# A minibinder against Syrphini OBP9

The target was OBP9 from Syrphini, with this sequence: MKIYIILALVALTSAAEWKRKTMDEWSQIHRACDQRYKVSEELIEKAKVEKYPPKEVFEVALCVLRDSEVWNDATGFSVDRLMISMNTVATRGNINKKFLRDTLESCADNNSDGSTPLDWAYRCFKCFKDNEKFFKVLREARFFDEQSSDYVDSKE

The starting minibinder was: SDEELEELMEEFEEMIEEMKEMVEESESLDEDDKEFMMDLLDEMEEAAKEAMEDEDVDEEEVKNLIQDLMFLLNFLGIFFFGPVAAPQ

Predicted structure:
Amino acid sequence: MKIYIILALVALTSAAEWKRKTMDEWSQIHRACDQRYKVSEELIEKAKVEKYPPKEVFEVALCVLRDSEVWNDATGFSVDRLMISMNTVATRGNINKKFLRDTLESCADNNSDGSTPLDWAYRCFKCFKDNEKFFKVLREARFFDEQSSDYVDSKE
Amino acid sequence: SDEELEELMEEFEEMIEEMKEMVEESESLDEDDKEFMMDLLDEMEEAAKEAMEDEDVDEEEVKNLIQDLMFLLNFLGIFFFGPVAAPQ
Repeated sequence: MKIYIILALVALTSAAEWKRKTMDEWSQIHRACDQRYKVSEELIEKAKVEKYPPKEVFEVALCVLRDSEVWNDATGFSVDRLMISMNTVATRGNINKKFLRDTLESCADNNSDGSTPLDWAYRCFKCFKDNEKFFKVLREARFFDEQSSDYVDSKE
Repeated sequence: SDEELEELMEEFEEMIEEMKEMVEESESLDEDDKEFMMDLLDEMEEAAKEAMEDEDVDEEEVKNLIQDLMFLLNFLGIFFFGPVAAPQ
């Protein structure tokens, strides 16, 4: 009895700890998504010059976000998993993690309007791209520089 | 191994160069944003090089750093350029 309870607790803890994809997994996901959607060169060229890529181009991004498990069609962007994915960089860059999380949460809406997954993800993406606070966090980061004190970690 | 780490660093440097080309070719970024991105990309590459040369940082820590920097590059590519404009 007691050993089964311990094993169940270990299993639950392991299932609760999500890990980002490795670079090999990430590369396989990108390749598979590129092959699945095969966006024309004309649309790729439009994506290079327009503020937002055409939605057909963004479908490739959504495929990658789904398969990397940071997006789910029922629940949206996972800020928790984005924070996990950026943890080492945020720590070593002395980025304020609360500020980063709050910034990511400002754009990861809950789809109260009932949009399709594509429209929902596209809306979030445009919010991220336009987010002045997100760029401010990256601008003030100094990788491996202890003097990036303007964004002092309030809880760590 | 040293060989595995050097291959990872070479892949990272290629990703950095591809991102720099996309930044320079972008028509959606103004000059201040381009300068910021170029500086950020240089800092990321220098951070990886310093970690590889630091005898106090073990090989696994350097590998984890480079992989997390590669993730950040991919994420920045999505948010700045869209994934098809990101490095292939």

All structures and outcomes described here were model predictions, and none was checked by experiment.

## Helix 3 and its neighbors

The first mutant combined E11L and D68L. Binder Glu11, on helix 1, had grazed target Met23 and Ser27, while Asp68, on helix 3, had formed a salt bridge with target Arg20 and a hydrogen bond to Thr88. With both replacements, predicted binding appeared greatly diminished, and no reliable complex emerged. Leucine can make neither of Asp68's polar interactions, a plausible cause, although E11L may have contributed.

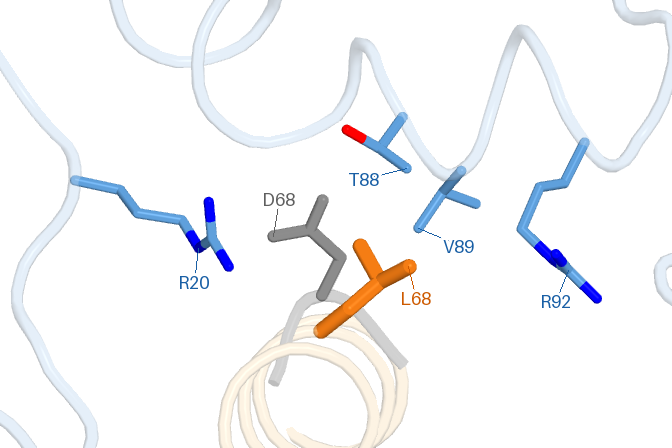
D68L near target Arg20 and Thr88, with the old side chain gray, the new one orange and target residues blue. Only one of the repeated predictions is pictured each time, with dashes for its possible hydrogen bonds; the text goes by what most predictions agree on, which may be fewer bonds.

V84N changed a valine in the binder's C-terminal loop that had rested against target Ile44. This form was predicted to perform on a par with the working design, still the starting sequence, and was not kept. Asn84 also lay against Ile44, suggesting that this contact did not require a hydrophobic side chain.

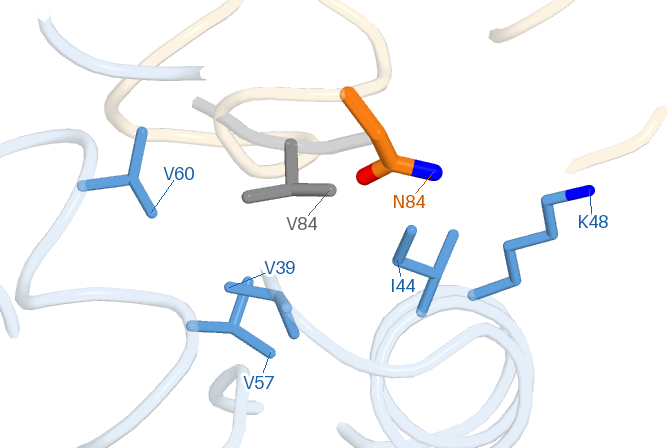
V84N beside target Ile44, Val57 and Val60.

F79V replaced a helix 3 ring that had packed against target Phe125 and Phe128. It strengthened the predicted association and entered the working design. Val79 kept both partners and added Lys129, while binder Phe75 moved onto target Phe125, and binder Asn64 and Gln67 gained hydrogen bonds to target Arg20. A smaller, branched side chain may have let the helix settle more comfortably against these aromatics.

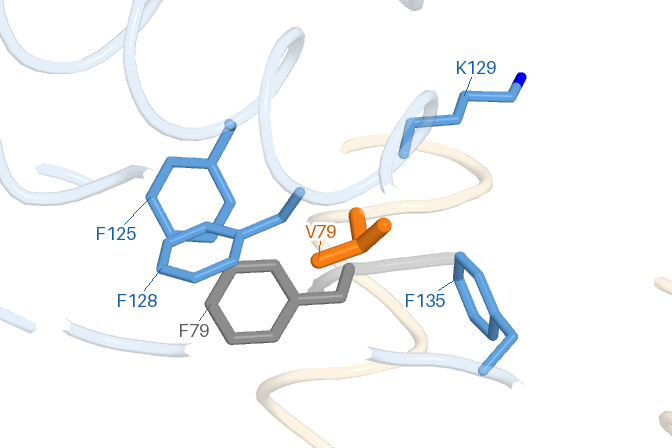
F79V against target Phe125, Phe128 and Lys129.

D68Q removed the binder charge that had paired with target Arg20, at a residue also hydrogen-bonded to Thr88. In its presence, modelled binding appeared unaffected, and aspartate stayed. Gln68 lost the salt bridge but bonded to the Thr88 side chain and the backbone of target Asn87, Thr88 and Val89. Hydrogen bonding apparently could compensate for the missing charge.

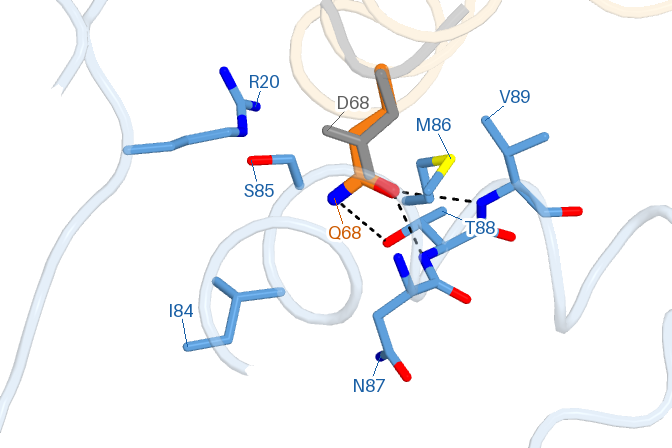
D68Q with target Arg20, Asn87, Thr88 and Val89.

## The aromatic face of helix 3

F75L altered a binder ring nestled among target Phe77, Met86, Phe125, Phe128 and Phe134. This form performed worse than the working design in the prediction and was dropped. Leu75 retained only Met86, the binder shifted, and the bonds from its Asn64 and Gln67 to target Arg20 disappeared. Leucine, though hydrophobic, probably lacked the reach and flat surface to fill this aromatic pocket.

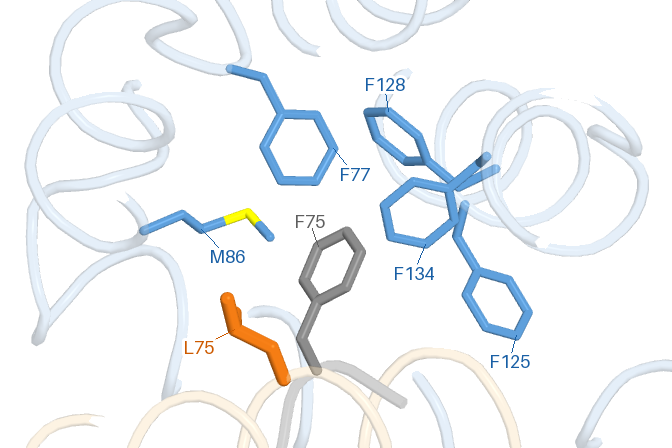
F75L among target Phe77, Met86, Phe125, Phe128 and Phe134.

The next mutant carried E25Q and F71E. Binder Glu25, on helix 1, had formed a salt bridge with target Lys48, and Phe71 had lain against target Trp26, Leu82, Ser85 and Met86. The pair sharply weakened the computed association, leaving no dependable placement, and was discarded. Burying a carboxylate on a largely nonpolar surface was probably costly, but the loss of Glu25's charge could also have mattered.

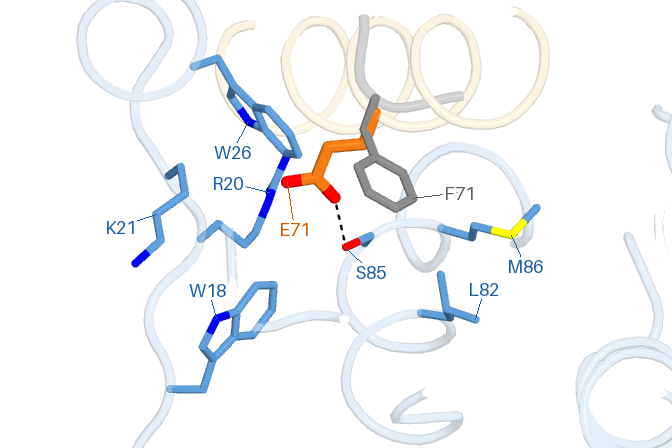
F71E facing target Trp26, Leu82, Ser85 and Met86.

A51E and F75Y came together. Binder Ala51, on helix 2, had just brushed target Arg92, and Phe75 had occupied the aromatic pocket. Predicted binding appeared diminished, so neither was kept. Glu51 gained a salt bridge with Arg92, but Tyr75 held only Phe134 of its former target partners. The pocket may have had no good place for a hydroxyl, although this mutant could not separate the two effects.

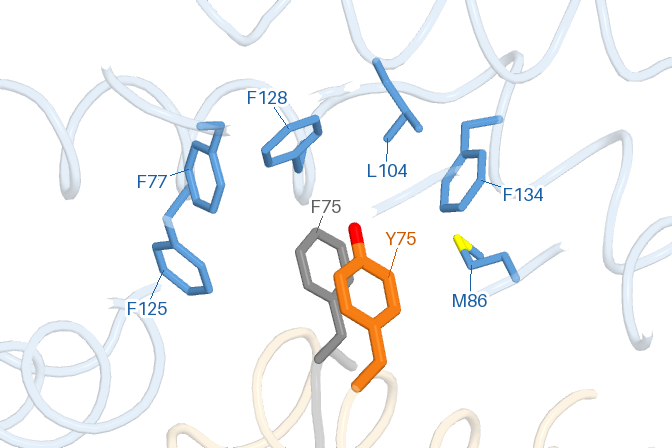
F75Y with target Phe77, Met86, Phe125, Phe128 and Phe134.

## Side chains across the helical bundle

D33E and L65F followed. Binder Asp33, on helix 2, had made no lasting target contact, while Leu65, on helix 3, had touched target Thr88 and Arg92. This form was predicted to perform far better than the working design, and both replacements were carried forward. Glu33 remained unengaged, whereas Phe65 kept the old partners and reached target Val89 and Phe143. The broader ring was the likelier source of the gain, though it was never tested alone.

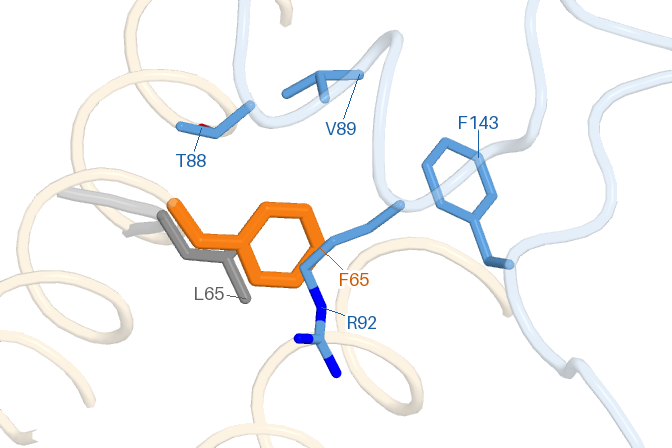
L65F against target Thr88, Val89, Arg92 and Phe143.

I78F was paired with A85M. Binder Ile78 had packed against target Phe58, Ala61 and Phe125, and the loop residue Ala85 had lacked a steady partner. The pair left the modelled association essentially unaltered and was set aside. Phe78 exchanged Phe58 for target Val64 and Leu65, while Met85 only skimmed target His30. This hydrophobic site seemed to accept a larger side chain without rewarding it.

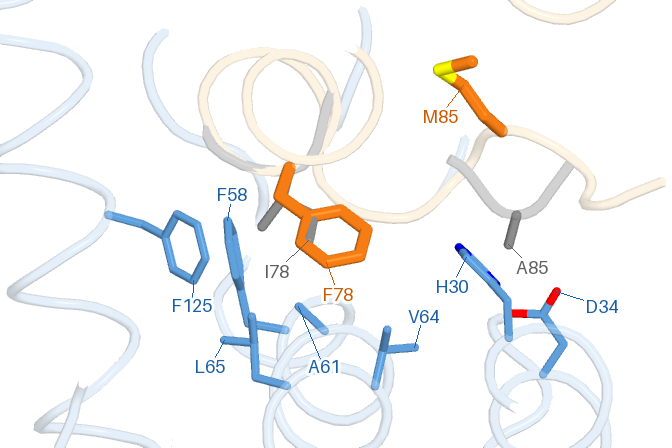
I78F and A85M near target His30, Phe58, Ala61, Val64, Leu65 and Phe125.

F36I replaced a helix 2 ring that had rested on target Phe135 and Arg139. In its presence, computed binding appeared diminished, and phenylalanine stayed. Ile36 touched the same residues, so the contacts did not readily explain the decline, although binder Asn64 lost a backbone bond to target Thr88. A flat ring may simply have covered an aromatic and an arginine better.

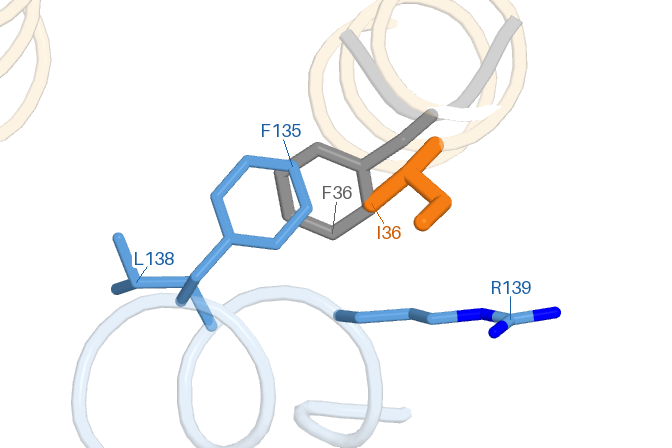
F36I beside target Phe135, Leu138 and Arg139.

L8I and D68F made up the next mutant. Binder Leu8, on helix 1, had contacted target Met23, and Asp68 had held its polar links to target Arg20 and Thr88. This form was expected to perform far worse than the working design and was rejected, with no convincing bound arrangement. L8I could not be excluded as a cause, but the results with leucine, glutamine and phenylalanine together suggested that position 68 needed to hydrogen-bond.

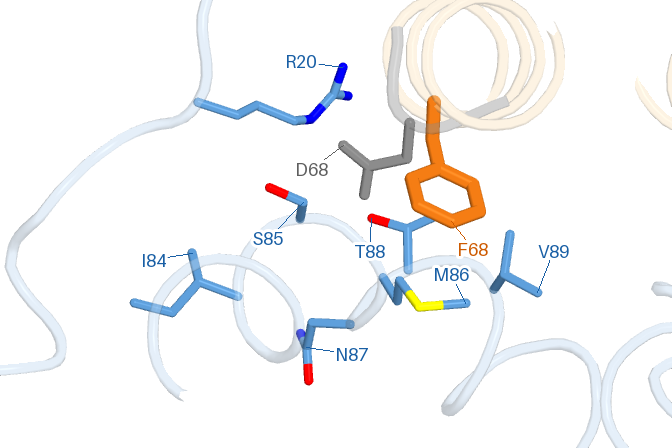
D68F near target Arg20, Ser85, Thr88 and Val89.

E43Y and A51D both lay on helix 2. Binder Glu43 had lightly touched target Ala141, Phe143 and Phe144, and Ala51 had grazed target Arg92. Together they weakened the predicted association and were not retained. Tyr43 packed against target Arg142, and Asp51 formed a salt bridge with Arg92. These new contacts left the decline unexplained, but once again that bridge had not been enough to produce a gain.

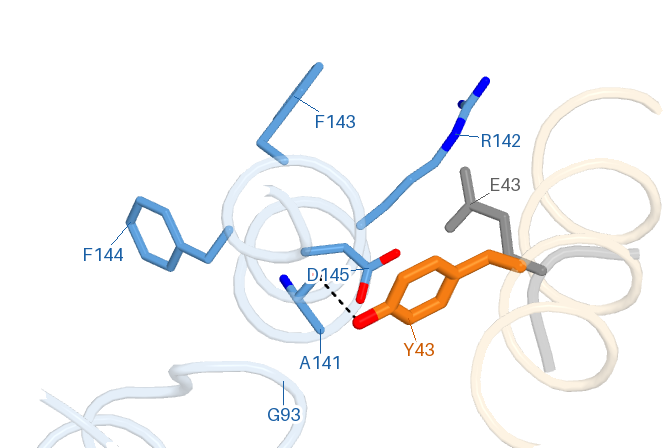
E43Y near target Ala141, Arg142, Phe143 and Phe144.

## The far end of helix 3 and the C-terminal loop

L76R came with I78T. Binder Leu76 had packed against target Phe134 and Leu138, and Ile78 against target Phe58, Ala61 and Phe125. With both present, modelled binding appeared severely diminished, no trustworthy complex was found, and the mutant was dropped. Each replacement put a polar group against nonpolar surface, so either could have cost solvation without finding a partner in return.

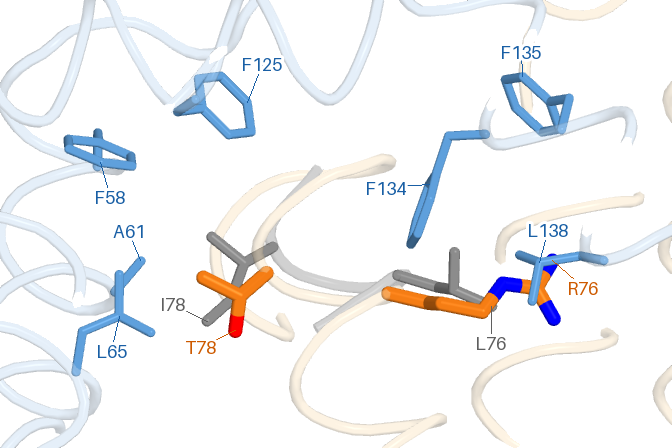
L76R and I78T among target Phe58, Ala61, Phe125, Phe134 and Leu138.

V79I was combined with P83I. Binder Val79 had contacted target Phe125, Phe128 and Lys129, and the loop residue Pro83 had lain on target Val57 and Val60. This form performed better in the prediction and became the working design. Ile79 added target Phe134, whereas Ile83 only brushed Val57, and binder Val84 gained contact with target His30. Isoleucine may have filled space left by valine without phenylalanine's bulk, though removing the proline could also have let the loop resettle.

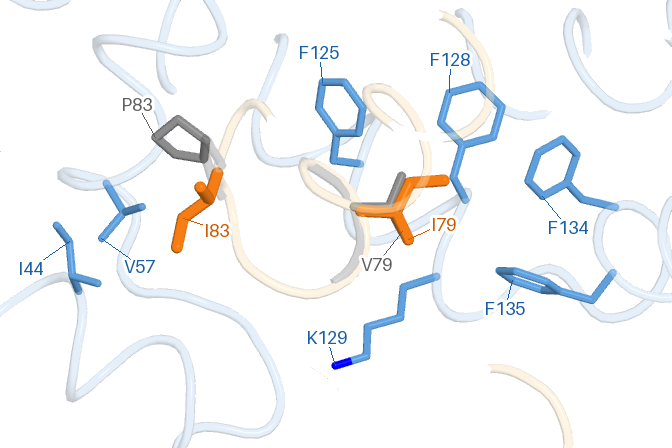
V79I and P83I with target Val57, Phe125, Phe128, Lys129 and Phe134.

The next replacements were M15L and N74Q. Binder Met15, on helix 1, had packed against target Met23, and Asn74 against target Trp26. They did not appreciably alter the computed association and were not adopted. Leu15 kept only a faint contact, and Gln74 had no stable one. The original contacts perhaps contributed little, or a new backbone bond from binder Val84 to target His30 offset their loss.

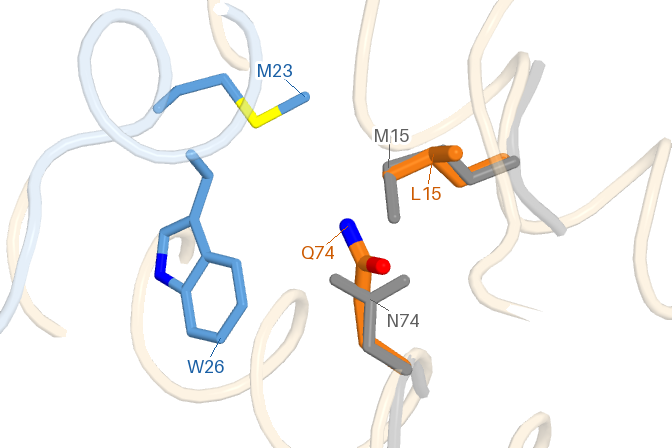
M15L and N74Q beside target Met23 and Trp26.

A51V was joined by V84P. Binder Ala51 had skimmed target Arg92, and Val84 had by now settled against target Trp26, His30, Ala61 and Val64. Predicted binding appeared unaffected, and the working design stood. Val51 packed against Arg92, while Pro84 exchanged Trp26 for target Val60 and made a backbone bond to His30. As with asparagine earlier, position 84 seemed tolerant of different chemistry.

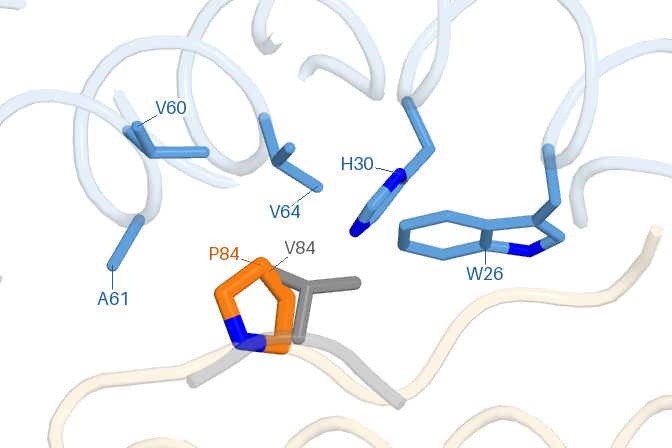
V84P among target Trp26, His30, Val60, Ala61 and Val64.

## The interface as a whole

The best design carried D33E, L65F, F79I and P83I, and was predicted to bind far better than the starting one: SDEELEELMEEFEEMIEEMKEMVEESESLDEDEKEFMMDLLDEMEEAAKEAMEDEDVDEEEVKNFIQDLMFLLNFLGIIFFGIVAAPQ

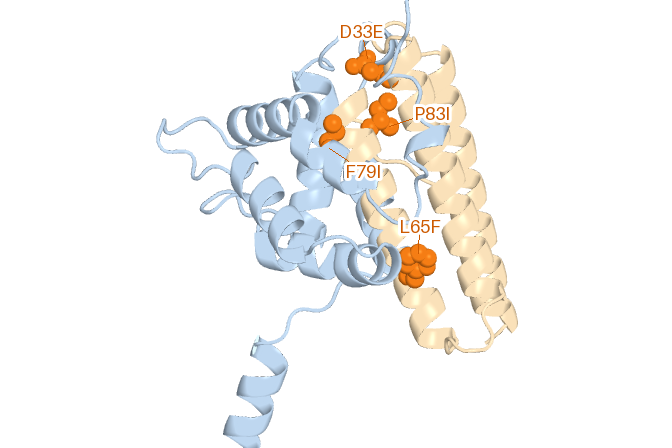
The final complex, with the target pale blue, the binder pale orange and side chains that differ from the start as orange spheres.

The predictions favored a hydrophobic helix 3 with side chains sized to each site. Binder Phe75 suited the pocket formed by target Phe77, Met86, Phe125, Phe128 and Phe134, while neighboring position 79 preferred a branched aliphatic residue to a ring. Phenylalanine also appeared in the best design at 65, spanning target Val89, Arg92 and Phe143, and outperformed isoleucine at 36, against target Phe135 and Arg139. Binder position 68 seemed to need a hydrogen-bonding side chain, aspartate or glutamine, beside target Thr88.

The models argued against shrinking Phe75 and, less directly because the evidence came from paired replacements, against a hydroxyl at 75, a nonpolar residue at 68, or polar and charged groups at 71, 76 and 78. Mutants with an added salt bridge to target Arg92 showed no predicted benefit, and loop position 84 allowed variation. Above all, the predictions favored close nonpolar packing along helix 3, with hydrogen bonding preserved at position 68.